Biochemist: The site on Cmr5, a CRISPR type III-B protein from Methanomicrobiales, mixes greasy helical side chains with arginines and acids. How does a nanobody cover the hydrocarbon without stranding the charges?

The target is MPKNNVLTRNQVRAKIAYNLVSSPEAKGDKDYPKLAKKFPALVHTCGLAQAIAFVRAKEGDTGTVYLNHLSSVMGRSRNDLEERSHSALLPEYQRLSLEAIESASWIKRYAEALLKESEP

The starting nanobody is QVQLVESGGGLVQPGGSLRLSCAASGINLAAYDAGWYRQAPGKQRELVARSLLVGPPEYADSVKGRFTISRDNDKSTVYLQMNSLKPEDTAVYYCNIQRVLSEDPDGANSWGQGTQVTVSS

Structure prediction before any mutation:
């Protein structure tokens, strides 16, 4: 019997992203929306590995929360995401980067819709 | 480093109620299926209830109508309300979480250490 009401992989990612952006750890962190909005562009500008390294180096606790969220939307542990961003060969690295951009785009979309940024 | 800590177990008379809690740290439950399993001495661990990210909760036939699973993603906590308890419900109850999307064939399963539930006069 075929399964009814099965969501696509992308719909599942969107659901996870919505839940995570709605969480107290995202809503209670006024710097999270800034990071969520800029991360897709960071990947475009610097590549995935450098974007992750920037977040780890510069974003503190907010960066940790964000990378946990991103990896969860991608269906990976944070450690797996970070390790593969350094070690994956080109075909896997390109696929990983596309997964990260698509997942980060969902997070950005919901951050724009649901969260308020900290004052400049 | 996911950690699951169960609580709420104890000794209760037949017909009584207990509420189990499973506090998850190191993760946000919003990306996970969560569940309760139980194991009586000399028996295999069996599913009791699952709270799915997508879809309705699932229950073992033996507990339908008596047990209710729920979750609070904001508190990273899974609950099992157990009503109309029977002696055959006596077991160690384990919390389990599983990542819904997994690029790892084994999935990301995590288990708690368990909490004892004893139903006896």
């Amino acid at each position: 019997m075929p399964k009814n009401n099965v969501l696509t992989r992308n719909q599942v990612r969107a659901k996870i992203a919505y839940n995570l952006v709605s969480s107290p750890e995202a809503k209670g962190d006024k710097d999270y929306p800034k990071l969520a909005k800029k991360f897709p562009a960071l990947v475009h500008t610097c590549g995935l590995a450098q974007a992750i390294a920037f977040v780890r180096a510069k974003e503190g606790d907010t960066g940790t929360v964000y990378l946990n969220h991103l990896s969860s939307v991608m269906g990976r542990s944070r450690n797996d995401l970070e390790e593969r961003s350094h070690s994956a060969l080109l075909p896997e690295y390109q696929r990983l980067s596309l997964e990260a951009i698509e997942s980060a785009s969902w997070i950005k979309r919901y951050a724009e819709a649901l969260l308020k940024e900290s004052e400049p | 480093q996911v950690q699951l800590v169960e609580s709420g177990g104890g000794l209760v008379q037949p017909g009584g109620s207990l509420r189990l809690s499973c506090a998850a740290s190191g993760i946000n439950l919003a990306a996970y299926d969560a569940g309760w399993y139980r194991q009586a001495p000399g028996k295999q661990r069996e599913l009791v209830a699952r709270s799915l990210l997508v879809g309705p909760p699932e229950y073992a036939d033996s507990v339908k109508g008596r047990f209710t699973i729920s979750r609070d993603n904001d508190k990273s906590t899974v609950y099992l309300q157990m009503n109309s308890l029977k002696p055959e419900d006596t077991a160690v109850y384990y919390c389990n979480i599983q990542r819904v999307l997994s690029e790892d064939p084994d999935g990301a399963n995590s288990w708690g250490q368990g909490t004892q539930v004893t139903v006896s006069s």

Structural biologist: All structures and binding effects here are computed rather than measured, and may be mistaken. Numbering is sequential, not an antibody scheme. The binder's CDR1 lies against target Ile16 and Leu20, and CDR2 also reaches Ile16. In CDR3, Leu101 covers target Val12 and Ile16, while Glu103 forms a salt bridge with target Arg9.

Biochemist: What does A30W/R99N/L101F do?

Structural biologist: Predicted binding is greatly reduced, and the binder finds no reliable placement. Its Ala30 lay against target Leu20, Arg99 against Gly75 and Arg76, and Leu101 against Val12 and Ile16. Two bulky rings may crowd the interface, but no single mutation can be blamed.

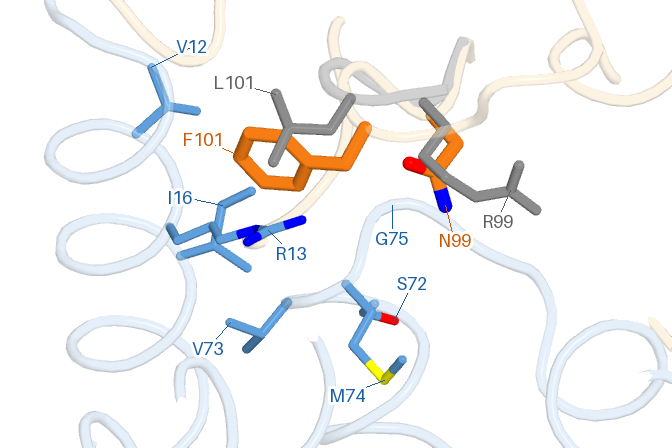
L101F/R99N overlaid on the earlier pose near target Val12, Ile16 and Gly75, with old side chains gray, new ones orange and target residues blue. These views use one predicted model apiece and draw its polar contacts as dashes; only those that persist from model to model count as bonds in the text.

Biochemist: And N28F/A30G/L53V?

Structural biologist: Predicted binding is essentially unchanged, so the start remains the incumbent. Phe28 keeps Asn28's contact with target Leu20 but cannot make its hydrogen bond to Glu25. Gly30 trades Leu20 for a backbone hydrogen bond to target Asn19, and Val53 shifts from Ile16 to Lys15. Gains and losses may cancel.

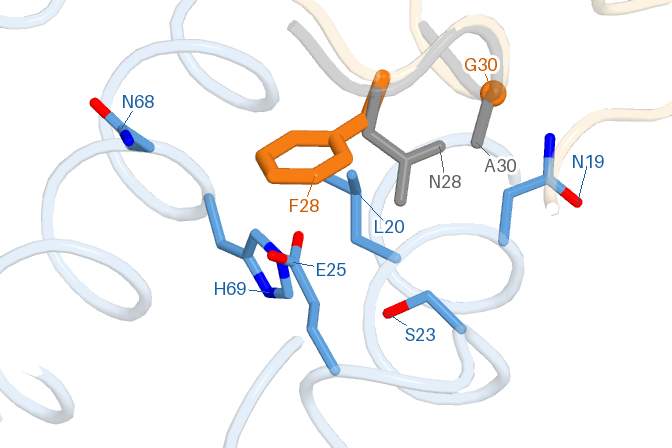
N28F/A30G beside target Asn19, Leu20 and Glu25.

Biochemist: What about N28L alone?

Structural biologist: Computed binding goes up, and this becomes the incumbent. Leu28 also gives up the bond to target Glu25, but nestles against Leu20, Asn68 and His69. Burying a branched hydrocarbon there apparently outweighs one polar bond. Binder Leu101 meanwhile exchanges target Ile16 for Arg9.

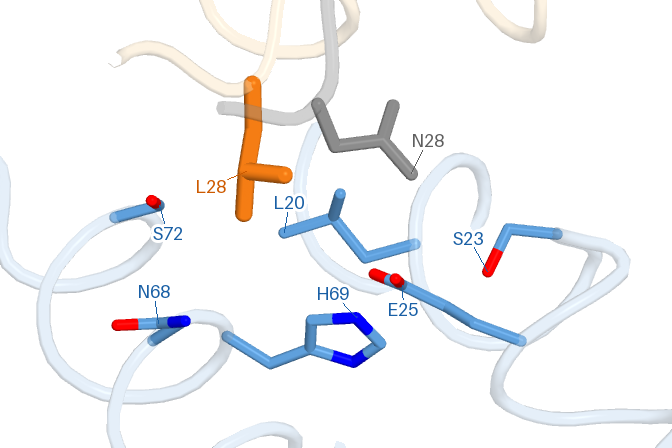
N28L among target Leu20, Asn68 and His69.

Biochemist: How does D33M/L101T fare?

Structural biologist: Computed binding goes down sharply, with no dependable pose. Binder Asp33 only grazed target Lys3, whereas Leu101 lay against Arg9, Val12 and Arg13. Smaller, polar threonine may cover that patch poorly, though Met33 could also be responsible.

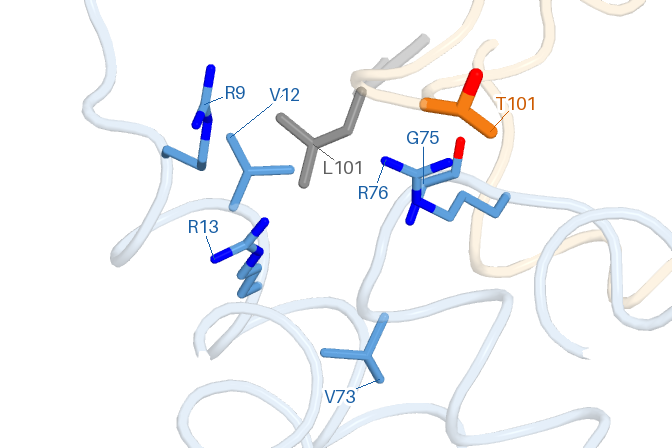
L101T superimposed on the earlier pose near target Arg9, Val12 and Arg13.

Biochemist: Take A30S/D33E/L52P.

Structural biologist: Again predicted binding is heavily reduced and the placement is uncertain. In the incumbent, Ala30 touches target Leu20 and hydrogen-bonds through its backbone to Asn19, Asp33 skims Lys3, and Leu52 has no stable contact. Proline might distort CDR2, but that is conjecture.

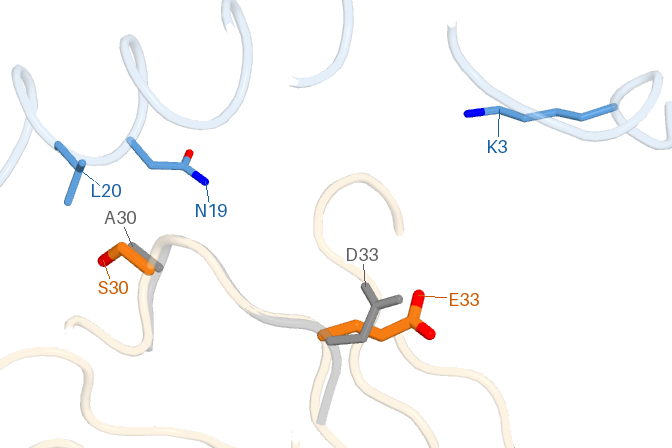
A30S/D33E with target Lys3, Asn19 and Leu20.

Biochemist: What comes of L53V/N109E?

Structural biologist: Predicted binding is improved, and both mutations carry forward. Val53 keeps target Lys15 and releases Ile16, while binder position 109 has no lasting contact before or after. Hydrogen bonds from binder Ala30 to target Asn19 and from Asp104 to the Ser77 backbone disappear, so the contacts don't explain the gain.

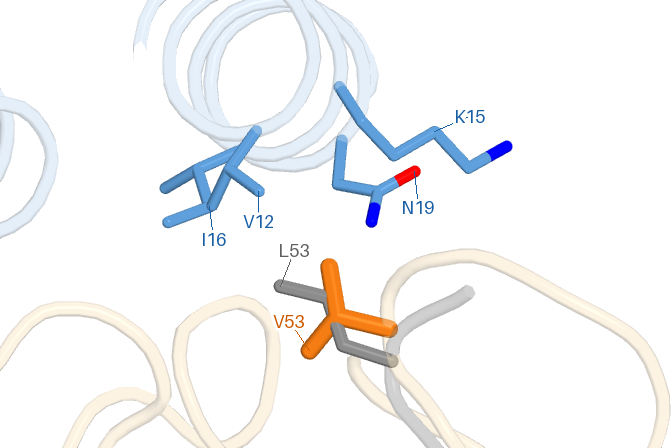
L53V near target Lys15 and Ile16.

Biochemist: And A31D/L101V?

Structural biologist: Computed binding goes down steeply, and no trustworthy pose emerges. Binder Ala31 rested on target Ile16, an awkward neighbor for a carboxylate. Valine may also be too short to span target Arg9, Val12 and Arg13 as Leu101 did.

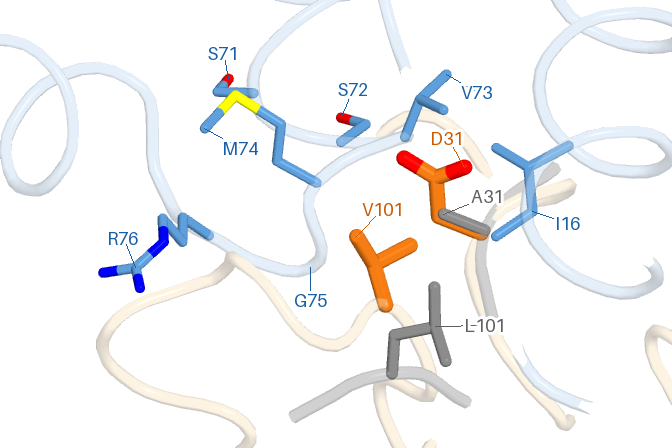
L101V/A31D placed on the earlier pose near target Ile16, Val73 and Gly75.

Biochemist: What happens with Q98K/V100A/L101I?

Structural biologist: This step gives a new incumbent, with improved predicted binding. Ile101 retains target Arg9, Val12 and Arg13. Ala100 only brushes Val12 and Ile16, where Val100 pressed on Val12, and position 98 still has no persistent contact. Binder Asp104 loses target Arg76 and Ser77, and Glu103 stops resting against Gly75. Isoleucine's shape may suit the patch, but the three mutations share the credit.

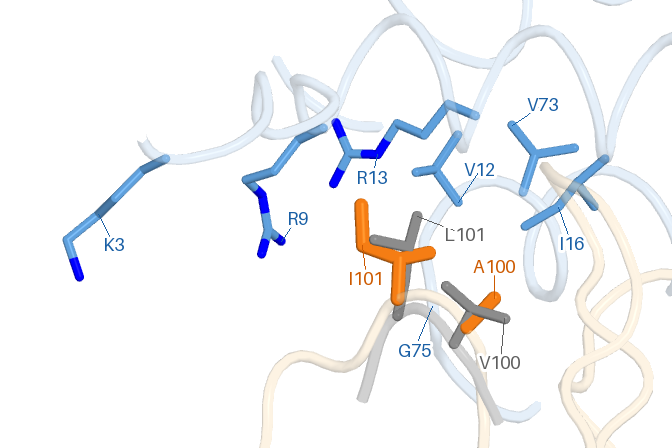
L101I/V100A beside target Arg9, Val12, Arg13 and Ile16.

Biochemist: How about A30P/V53L?

Structural biologist: Predicted binding is reduced. Pro30 keeps target Leu20 and adds contact with Asn19, including a backbone hydrogen bond, and Leu53 regains Ile16 alongside Lys15. However, binder Asp104 now approaches target Asp80. Repulsion between those acids, or strain from proline, could outweigh the extra contact.

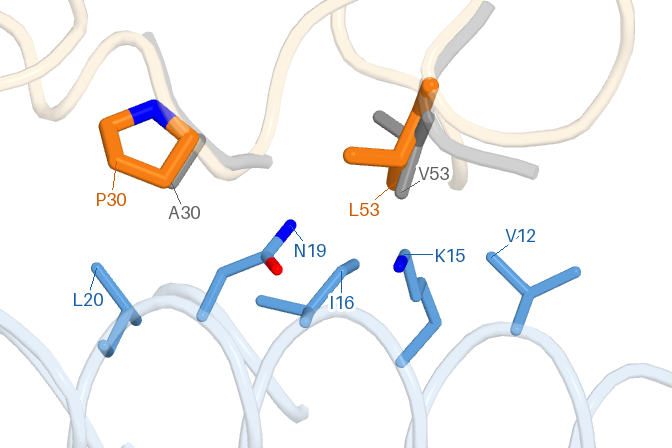
A30P/V53L against target Lys15, Ile16, Asn19 and Leu20.

Biochemist: Then L28T/V53Q/I101Q?

Structural biologist: Computed binding goes down a long way, leaving the pose unresolved. Three hydrocarbon contacts turn polar together: Leu28 at target Leu20, Asn68 and His69, Val53 at Lys15, and Ile101 at Arg9, Val12 and Arg13. Lysine and arginine have long greasy stems, so a charged target residue need not want a polar partner.

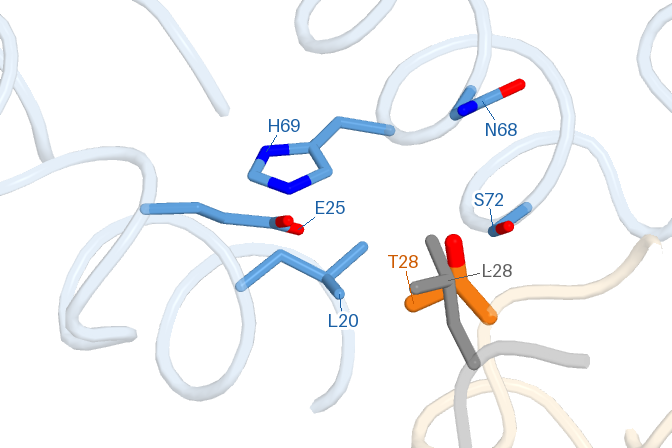
L28T near target Leu20, Asn68 and His69.

Biochemist: What does R99Y/E103D give?

Structural biologist: A large reduction in predicted binding. Tyr99 preserves the binder arginine's contacts with target Gly75 and Arg76 and adds a hydrogen bond to the Ser77 backbone. Glu103 bridged both target Arg9 and Arg13, despite lying near target Glu99, and touched Arg76. Asp103, one carbon shorter, keeps only the Arg9 bridge. Lost reach is a plausible cause, though tyrosine isn't cleared.

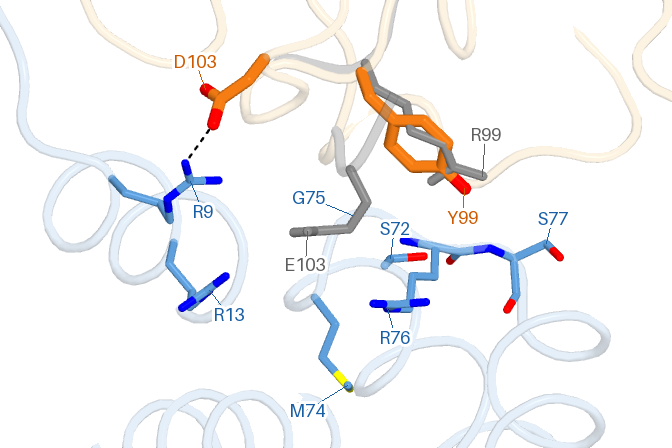
R99Y/E103D with target Arg9, Arg13, Gly75, Arg76 and Ser77.

Biochemist: And L28F/I101L?

Structural biologist: Predicted binding is strongly reduced. Phe28 touches the same target trio as Leu28, while Leu101 holds Arg9 and Arg13 but loses Val12. Binder Asp104 again nears target Asp80. Phe28 appeared in a neutral step and Leu101 in earlier incumbents, so context seems to matter, and the contacts hardly account for so large a drop.

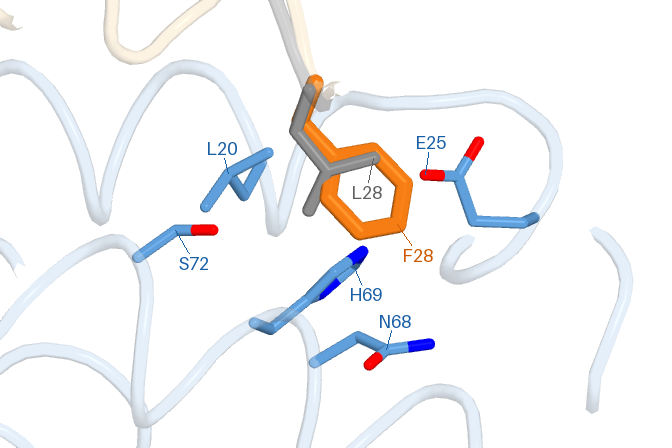
L28F among target Leu20, Asn68 and His69.

Biochemist: What about A30G/D104S?

Structural biologist: Computed binding goes up, making this the incumbent. Gly30 exchanges target Leu20 for the backbone hydrogen bond to Asn19. Ser104 lightly touches target Gly75, Arg76, Ser77 and Asp80, where Asp104 had no steady partner. Binder Asp106 gains a hydrogen bond to Ser77, and Val54 reaches Val12. Removing an acid near Asp80 may help, but neither mutation is tested alone.

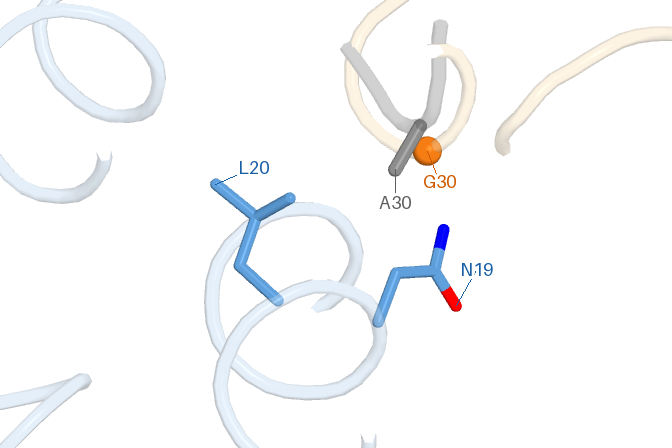
A30G beside target Asn19 and Leu20.

Biochemist: How does L28V/G30P/S102T do?

Structural biologist: Predicted binding is reduced by a wide margin. Val28 keeps target Leu20 but no longer reaches Asn68 or His69. Pro30 retains the Asn19 bond and leans on Asn19 and Leu20, while Thr102, like serine, only skims Gly75. New CDR3 contacts with Gly75 don't compensate. I suspect the shortened residue 28, or proline again.

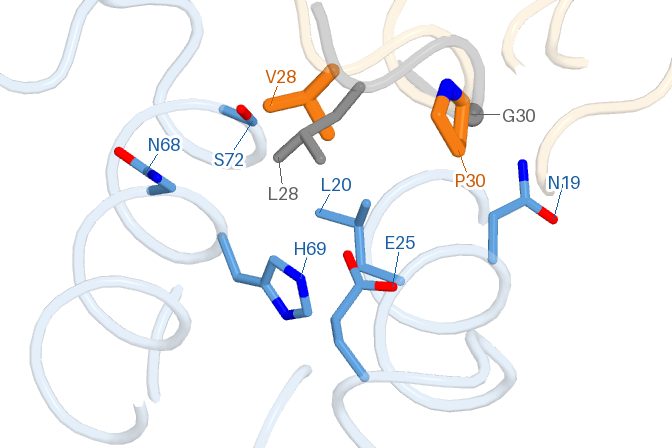
L28V/G30P near target Asn19, Leu20, Asn68 and His69.

Biochemist: And D106T?

Structural biologist: Computed binding goes down. Binder Asp106 hydrogen-bonded to target Ser77, whereas Thr106 makes no lasting contact. This mutation stands alone, so the aspartate appears useful, probably through that bond.

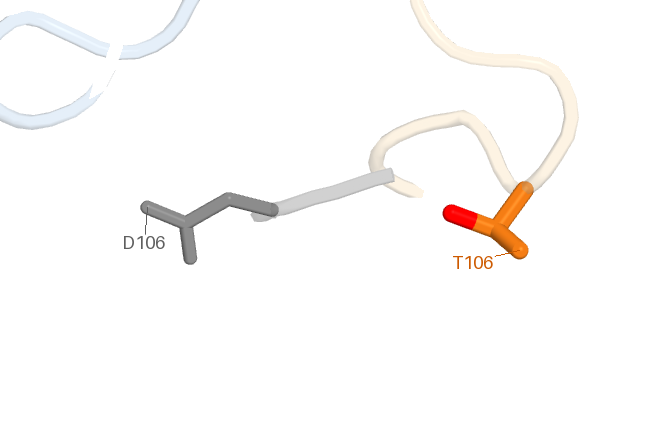
D106T with the old binder overlaid on the new pose and no target residue close enough to draw.

Biochemist: Which design comes out best overall?

Structural biologist: The one carrying N28L/A30G/L53V/Q98K/V100A/L101I/D104S/N109E. Its predicted binding is greatly improved over the start, and its interface is modelled with confidence.

Its sequence is QVQLVESGGGLVQPGGSLRLSCAASGILLGAYDAGWYRQAPGKQRELVARSLVVGPPEYADSVKGRFTISRDNDKSTVYLQMNSLKPEDTAVYYCNIKRAISESPDGAESWGQGTQVTVSS

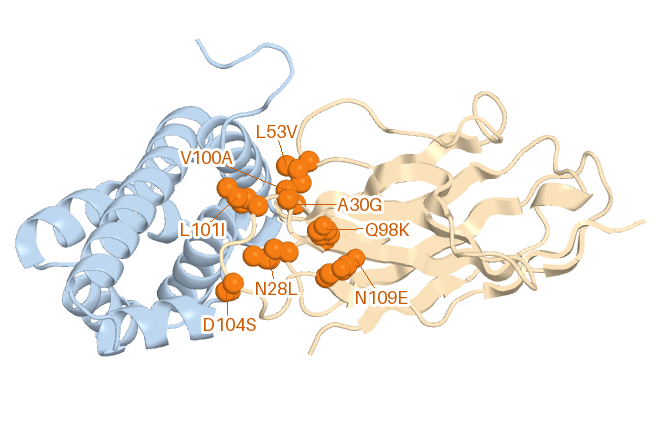
The whole final complex, with the target pale blue, the binder pale orange and side chains that differ from the start as orange spheres.

Biochemist: So what does this target want from a binder?

Structural biologist: The predictions favor two hydrophobic anchors: leucine at binder position 28, against target Leu20, Asn68 and His69, and isoleucine at 101, across Arg9, Val12 and Arg13. Between them they favor compact residues, with Gly30 bonding to target Asn19, Ala31 on Ile16, and Val53 and Val54 at Lys15.

On the polar side, they favor Glu103, long enough to bridge target Arg9 and Arg13, with Arg99 along Gly75 and Arg76, a neutral Ser104 near Asp80, and Asp106 bonding to Ser77.

They disfavor shorter or polar residues at either anchor, proline at 30, a charge at 31 and a shorter acid at 103. Those warnings come from combined mutations, so the firmest predicted lessons are the isolated ones: prefer leucine to asparagine at 28, and aspartate to threonine at 106.